# Designing a nanobody against a Streptomyces transcriptional regulator

The target is a transcriptional regulator from Streptomyces, possibly a single domain of it.

Target sequence: MSSASDAVGLRRARFARRLPATLAALAGPHHGAVSLPLHLAWSGLREFDLDHPRLRMSCYRIALAEGSHDDLVEYLNRDLILAMWPILRTLISRDIRDVWENAFGELKELDD

Starting nanobody, numbered sequentially like the target: EVQLVESGGGLVQAGGSLRLSCVASGIGASLRAMAWYRQPPGNERDWVATIVRKYRSYADSVKGRFTVSRDNAKNTLYLQMNSLEPEDTATYYCWDILRSIWGQGTLVTVSS

Folding the sequences together gives this model.
Amino acid sequence: MSSASDAVGLRRARFARRLPATLAALAGPHHGAVSLPLHLAWSGLREFDLDHPRLRMSCYRIALAEGSHDDLVEYLNRDLILAMWPILRTLISRDIRDVWENAFGELKELDD
Amino acid sequence: EVQLVESGGGLVQAGGSLRLSCVASGIGASLRAMAWYRQPPGNERDWVATIVRKYRSYADSVKGRFTVSRDNAKNTLYLQMNSLEPEDTATYYCWDILRSIWGQGTLVTVSS
Repeated sequence: MSSASDAVGLRRARFARRLPATLAALAGPHHGAVSLPLHLAWSGLREFDLDHPRLRMSCYRIALAEGSHDDLVEYLNRDLILAMWPILRTLISRDIRDVWENAFGELKELDD
Repeated sequence: EVQLVESGGGLVQAGGSLRLSCVASGIGASLRAMAWYRQPPGNERDWVATIVRKYRSYADSVKGRFTVSRDNAKNTLYLQMNSLEPEDTATYYCWDILRSIWGQGTLVTVSS
């Protein structure tokens, strides 16, 4: 039987395989309306207004939790993820947070 | 409620320089994650520069000529524009990334 630490390791490995090579590869839109593809929109909500902070946060939570590598590159933006990460990291699973922070030191830098 | 007011635009000859300012005011105003956009006459808004904490990024068309900076004590965001070209003619806007708030804009006209 897998222990709890084995299960965590497997989940983190799955999340790590989806990462972009660098944060700069995240070239998604800065603002405006975004339509997520159907495989990410299982709840029925596909449209997100990135100009509305709460909707933008929901879009990013969905993409981080469910998105493939290609989804992340297409829909997430480097500057936005850097700006939102202090809040976003409290809204995603520990496994996702740890995988991203271990890969991208920029995300761990302290805010003033 | 936070408000952004740009200033410093005007008429300048090609090769010249201008410094734009964006003053953030209101309770909770912060310059943590800010961007500059520009809208050339008859065109859509184009991204120019972003500053998130210590990280700065620039559109290819302005790299080496424009510098974004801020003075947190004055709640002021700056865009230093050097070696101006007629193609830089646009209304320049500052944008608060986290709040998704735009300023009113300041017009820059670069004559040949």

All structures and outcomes here are computed predictions about the interface, not measurements.

## CDR2 and its neighbours

Binder Ser57, in CDR2, hydrogen-bonds to target Asp79. Suppose Ser57Gly were present: would the nanobody become a poorer binder?

Result: Yes, it is predicted to be poorer. Glycine makes no steady contact, so the likely cost is a hydrogen bond given up with nothing in its place. The starting design remains the parent sequence, the best so far.

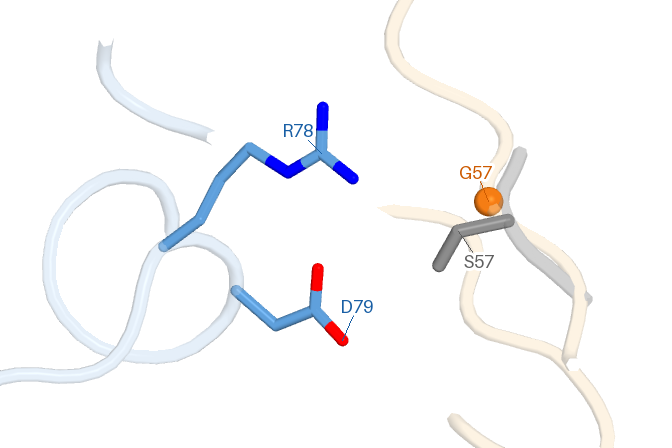
Ser57Gly beside target Arg78 and Asp79, with the old side chain gray, the new one orange and target residues blue. Each close-up shows one of several predicted models, with close polar atoms joined by dashes; some don't hold up in repeat predictions, and the text doesn't count them.

Ser57Ala replaces the same hydroxyl-bearing partner of target Asp79 with a methyl group. What would you predict for complex formation?

Result: It is predicted to be strongly disfavoured, and the mutant is dropped. Alanine only grazes target Arg78, apparently too little to repay the lost bond. The contacts do not explain why it costs more than glycine.

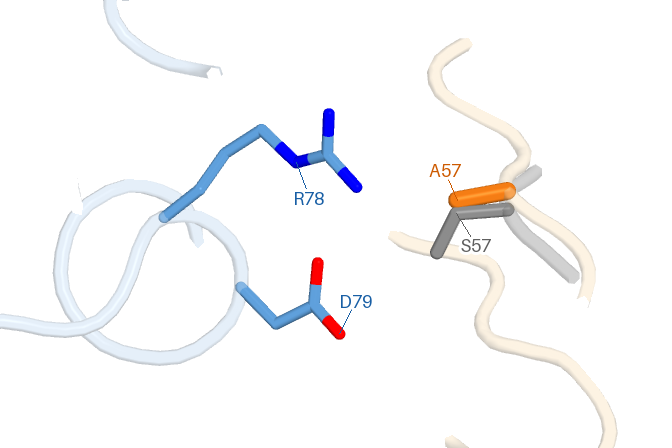
Ser57Ala beside target Arg78 and Asp79.

Binder Arg32, in CDR1, brushes target Asp111 and Asp112, while binder Tyr55, in CDR2, rests against target Leu82 and Glu106 and hydrogen-bonds to Glu109. Would Arg32Tyr+Tyr55Lys disrupt binding?

Result: No, predicted binding looks undisturbed, and the parent sequence stays. Tyr32 lies against target Ala83 and Asp111. Lys55 forms a salt bridge with target Glu106 but sits near the positive Arg78, so gains and losses may cancel.

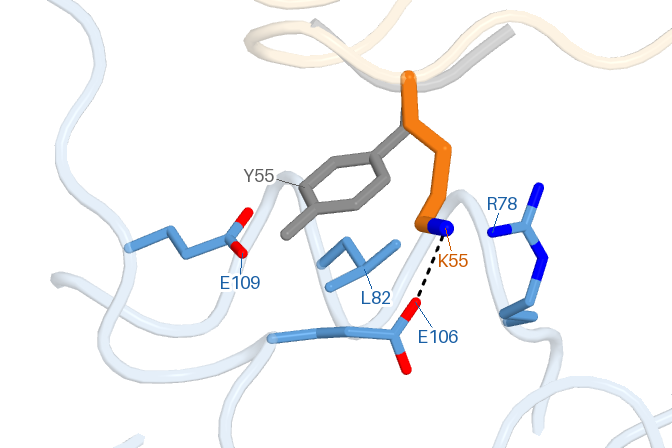
Tyr55Lys among target Arg78, Leu82, Glu106 and Glu109.

## CDR3 near target Arg56

Binder Ile97 hydrogen-bonds through its backbone to target Arg56. Does Ile97Trp disrupt association?

Result: Yes, modelled association is impaired, so isoleucine stays. Tryptophan presses on target Arg56, Leu80 and Ala83, but the pose shifts, the backbone bond disappears and binder Leu98 leaves target Met84. The large ring probably cannot fit without displacing its neighbours.

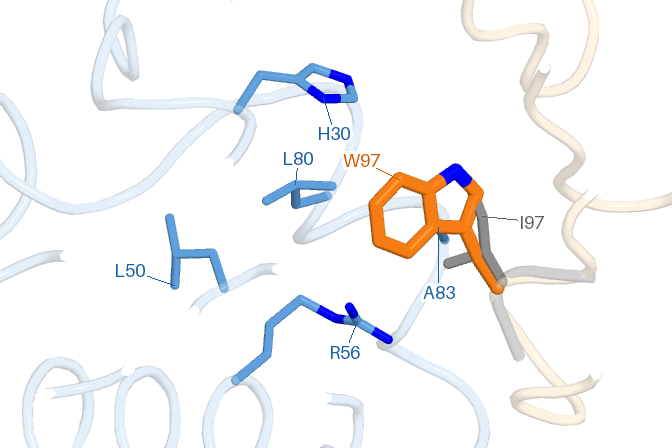
Ile97Trp near target Arg56, Leu80 and Ala83, with the old binder laid onto the new pose.

Binder Leu98 makes a backbone hydrogen bond to target Arg56 and nestles against Ala83 and Met84. Can I order Leu98Asp without worrying about losing binding?

Result: Yes, binding is expected to hold steady, though the substitution is not adopted. Asp98 only skims target Pro53 and Ala83. New contacts elsewhere may compensate, as binder Arg32 engages target Ala83 and binder Tyr55 meets target Arg78.

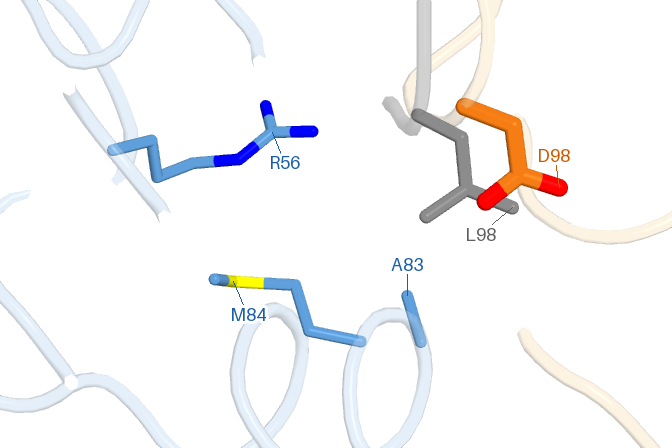
Leu98Asp beside target Arg56, Ala83 and Met84.

## The target's C-terminal end and Asp51 loop

Binder Arg32 lightly touches target Asp111 and Asp112, and binder Tyr55 contacts target Leu82, Glu106 and Glu109. Rank Arg32Asn+Tyr55Trp against the parent sequence: which binds more strongly?

Result: Neither; they are predicted to be equivalent, and the parent sequence is retained. Asn32 grazes target Asp112, while Trp55 keeps only the packing against target Glu106. This suggests that the tyrosine's other contacts are dispensable.

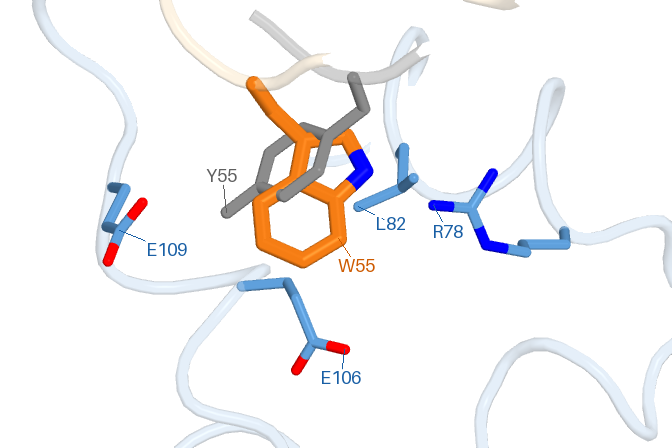
Tyr55Trp among target Arg78, Leu82, Glu106 and Glu109.

Binder Arg53, in CDR2, hydrogen-bonds to the backbone of target Glu106 and Glu109. Binder Ser100, in CDR3, bonds to target Arg56 and the Asp51 backbone. With Arg53Gly+Ser100Thr present, would this be a poorer binder?

Result: No, it is predicted to be better, and it becomes the parent sequence. Thr100 loses the bond to target Arg56, keeps the one to Asp51 and adds packing against Pro53. Gly53 makes little contact, but binder Lys54 now lies against target Glu109 and pairs backbones with Leu110. Glycine's flexibility or threonine's extra methyl could be responsible; the pair does not separate them.

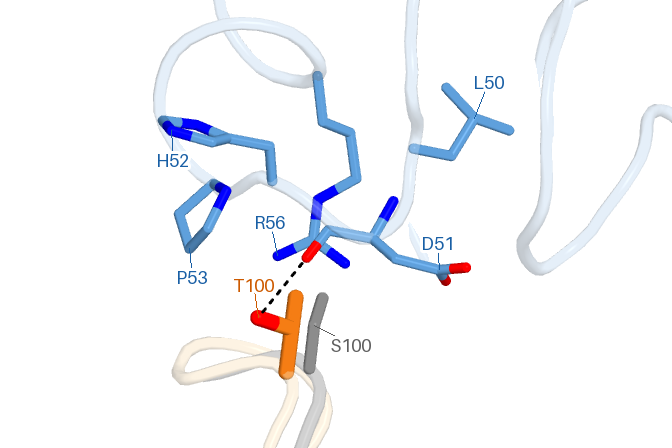
Ser100Thr beside target Asp51, Pro53 and Arg56.

Binder Ser57 still bonds to target Asp79, and binder Thr100 holds target Asp51 and Pro53. How would Ser57Ile+Thr100Asn affect complex formation?

Result: It is predicted to be disfavoured, and the pair is set aside. Ile57 finds no stable partner, while Asn100 touches target His31 and bonds to Asp51. Binder framework residues Tyr37 and Trp47 lose contacts with the target's His30 and His31 loop. Either substitution could carry the cost.

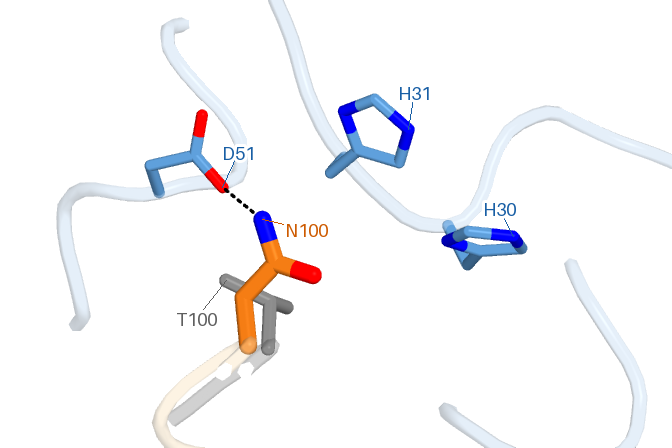
Thr100Asn near target His30, His31 and Asp51, with the old binder laid onto the new pose.

Binder Lys54 bonds to the backbone of target Glu109 and Leu110 and lies against Glu109 and Asp112; binder Thr100 sits on target Asp51 and Pro53. Would Lys54Trp+Thr100Tyr disrupt binding?

Result: Yes, predicted binding is severely disrupted, and neither is kept. Trp54 retains only target Asp112, while Tyr100 holds target Asp51 but loses Pro53. The missing backbone bonds to the target's tail are a plausible cause, though the tyrosine may contribute.

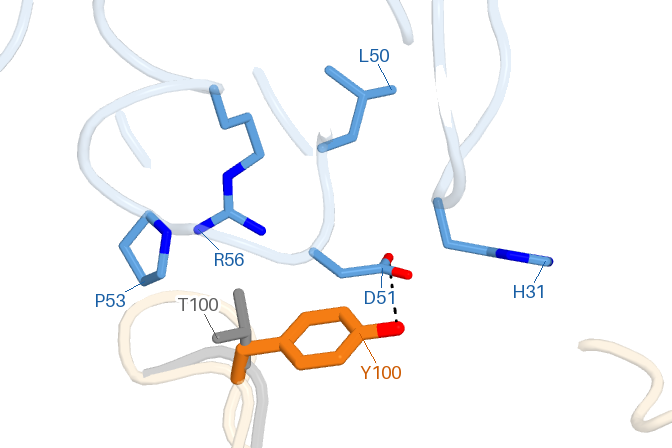
Thr100Tyr near target His31, Asp51, Pro53 and Arg56.

Binder Leu98 contacts target Arg56, Ala83 and Met84, close to where binder Thr100 meets target Asp51 and Pro53. Does Leu98Glu+Thr100Tyr disrupt association?

Result: Yes, computed association weakens, so the parent sequence stands. Tyr100 spreads over target Asp51, His52, Pro53 and Arg56, but Glu98 hardly reaches the target, and binder Lys54 loses its backbone pairing with target Leu110. The ring's broader contact apparently fails to offset these losses.

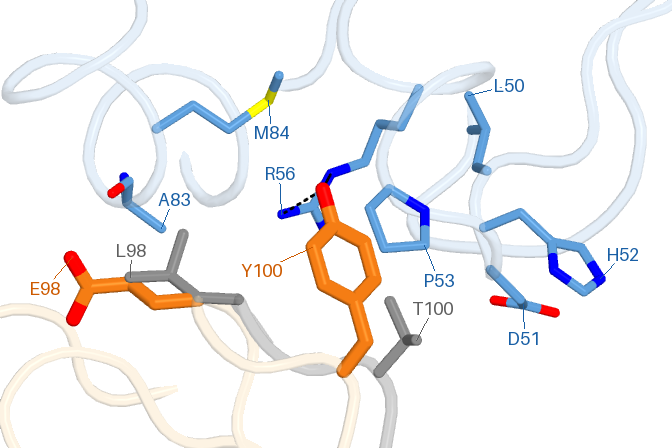
Leu98Glu+Thr100Tyr near target Asp51, Pro53, Arg56, Ala83 and Met84.

## Around target Leu82, Ala83 and the acidic tail

Binder Val52, in CDR2, sits against target Leu82 and Ala83, and binder Lys54 holds target Glu109, Leu110 and Asp112. Can I order Val52Phe+Lys54Glu without fear of losing binding?

Result: No, binding is predicted to drop sharply, and the mutant is discarded. No reliable pose emerges, so there are no contacts to interpret. Phenylalanine might crowd the target helix, and glutamate might be repelled by the acidic tail.

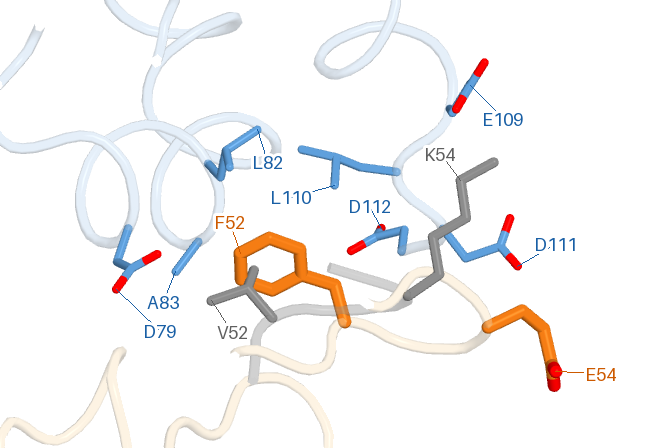
Val52Phe+Lys54Glu with target Leu82, Ala83 and Glu109 through Asp112.

Lys54Phe changes only the binder lysine that holds target Glu109, Leu110 and Asp112. Which binds more strongly, this mutant or the parent sequence?

Result: The parent sequence is predicted to bind more strongly, and it stays. Phe54 merely brushes the tail, and the backbone bonds are gone. A flexible, positive side chain probably suits this acidic stretch better than a rigid ring.

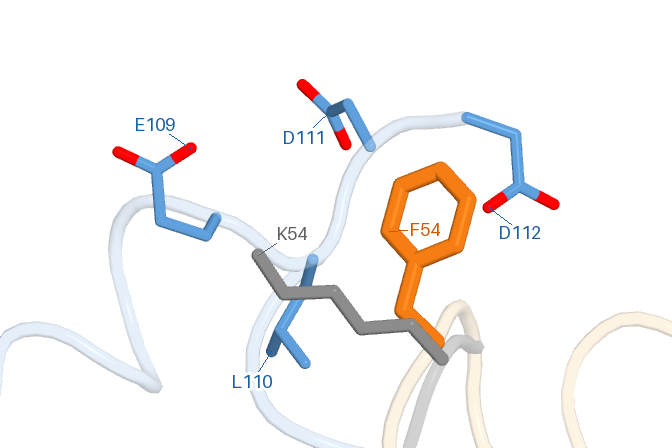
Lys54Phe beside target Glu109, Leu110, Asp111 and Asp112.

Binder Arg32 now rests on target Leu110 and forms a salt bridge with Asp111, while binder Val52 touches target Leu82 and Ala83. Suppose Arg32Tyr+Val52Ile were present: would binding be poorer?

Result: Yes, it is expected to be poorer, and the pair is dropped. Ile52 keeps valine's contacts and adds target Asp79, but Tyr32 only skims target Pro86, Leu110 and Asp111, and binder Ala33 leaves target Ala83. Losing the salt bridge without firm packing in return may matter, as may isoleucine's extra bulk.

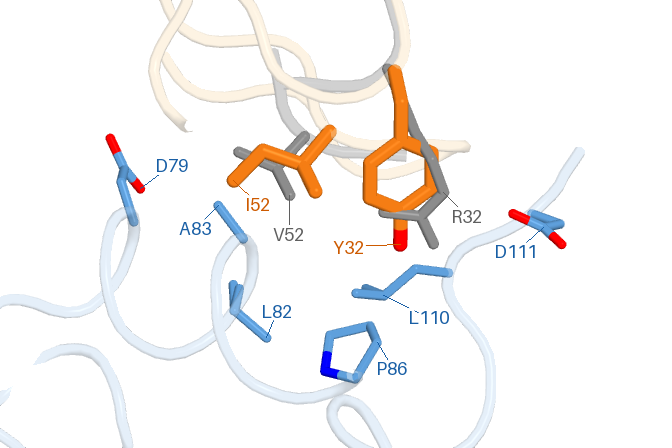
Arg32Tyr+Val52Ile among target Asp79, Leu82, Ala83, Pro86, Leu110 and Asp111.

Binder Arg32 contacts target Leu110 and Asp111, and binder Ser57 bonds to target Asp79. What do you predict Arg32Trp+Ser57Ile does to complex formation?

Result: It is predicted to be favoured, and both substitutions enter the parent sequence. Trp32 covers target Ala83, Pro86 and Leu110. Ile57 and binder Trp47 lean on target Arg78, while contacts around target His30 and His31 rearrange. New nonpolar packing plausibly outweighs the lost polar bonds, though neither substitution can be credited alone.

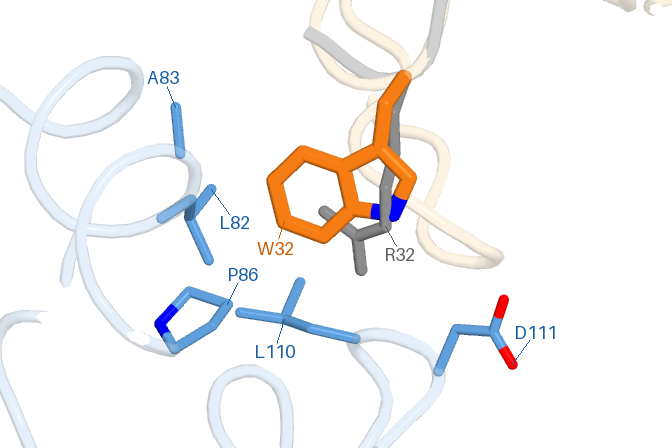
Arg32Trp among target Leu82, Ala83, Pro86, Leu110 and Asp111.

## The flanks at target Asp51 and Glu106

Binder Thr100 now fits against target His31 and Asp51 and hydrogen-bonds to the latter. Would Thr100Asn disrupt binding?

Result: Yes, modelled binding is badly disrupted, so threonine stays. Asn100 keeps a hydrogen bond to target Asp51 but loses the packing. Threonine's compact, branched shape seems to matter beyond its polarity, which hints that asparagine also burdened Ser57Ile+Thr100Asn.

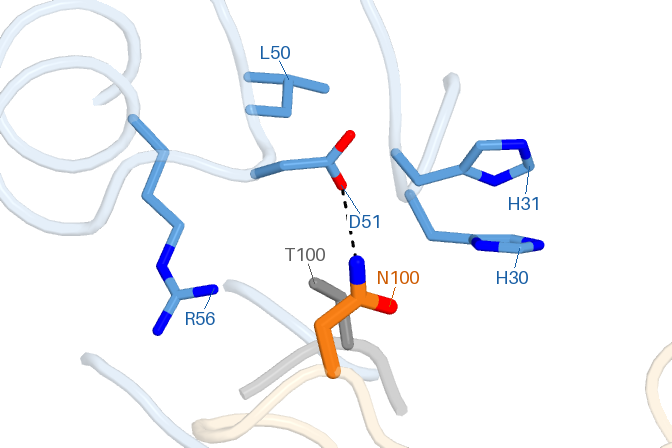
Thr100Asn near target His30, His31, Leu50, Asp51 and Arg56.

Binder Tyr55 lies against target Leu82 and Glu106. Does Tyr55Ala disrupt association?

Result: No, association is predicted to improve, and the substitution is kept. Ala55 still touches target Glu106 and gains a backbone-to-backbone hydrogen bond with Glu109. Binder Trp32 and Tyr37 gain bonds to target Leu110 and Asp79, respectively, although binder Thr100 loses its bond to target Asp51. Since the mutants carrying lysine or tryptophan here brought no gain, small size may be what lets the backbones meet.

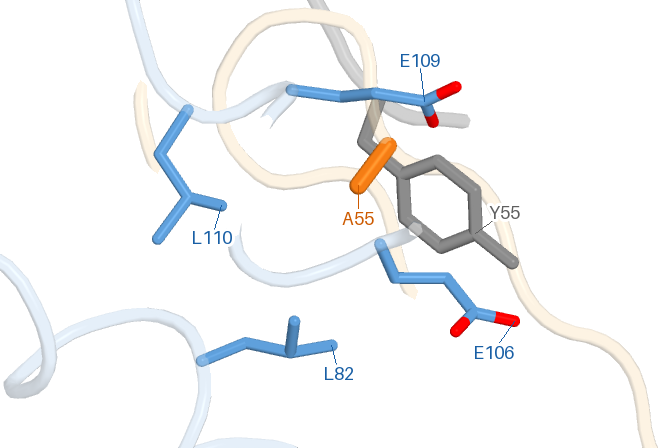
Tyr55Ala among target Leu82, Glu106, Glu109 and Leu110.

## The whole interface

The best design carries Arg32Trp+Arg53Gly+Tyr55Ala+Ser57Ile+Ser100Thr. It is predicted to bind far better than the start, with a confidently modelled interface.

Final sequence: EVQLVESGGGLVQAGGSLRLSCVASGIGASLWAMAWYRQPPGNERDWVATIVGKARIYADSVKGRFTVSRDNAKNTLYLQMNSLEPEDTATYYCWDILRTIWGQGTLVTVSS

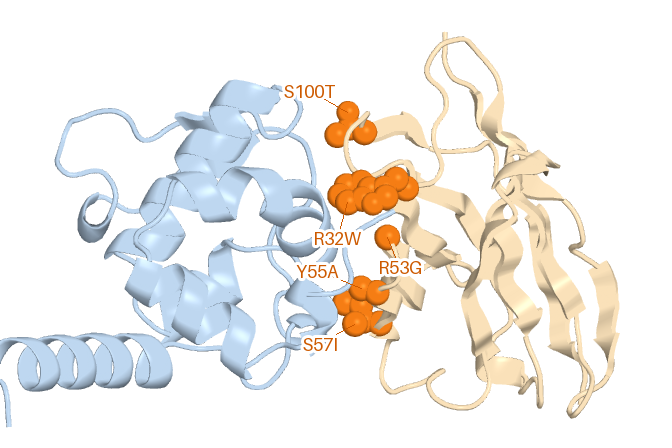
The final complex, with the target pale blue, the binder pale orange and side chains that differ from the start as orange spheres.

The predictions favour a binder that covers the target's helical surface from Arg78 to Pro86 with nonpolar side chains. Binder Trp32, Trp47, Val52, Ile57, Ile97 and Leu98 supply that cover, while binder Tyr37 and Thr50 offer hydroxyls to target Asp79. Along the target's acidic tail, they favour backbone pairing by a CDR2 with lysine at 54 between small residues at 53 and 55. Against target His31 and Asp51, they favour a compact threonine at binder position 100. Gly53, Trp32 and Ile57 are supported only as members of pairs.

The predictions argue against tryptophan at binder position 97, phenylalanine at 54, asparagine at 100, and removing the hydroxyl at 57 without adding packing. Larger residues at 52, tryptophan or glutamate at 54 and tyrosine at 100 are also suspect, though each appears only alongside another substitution.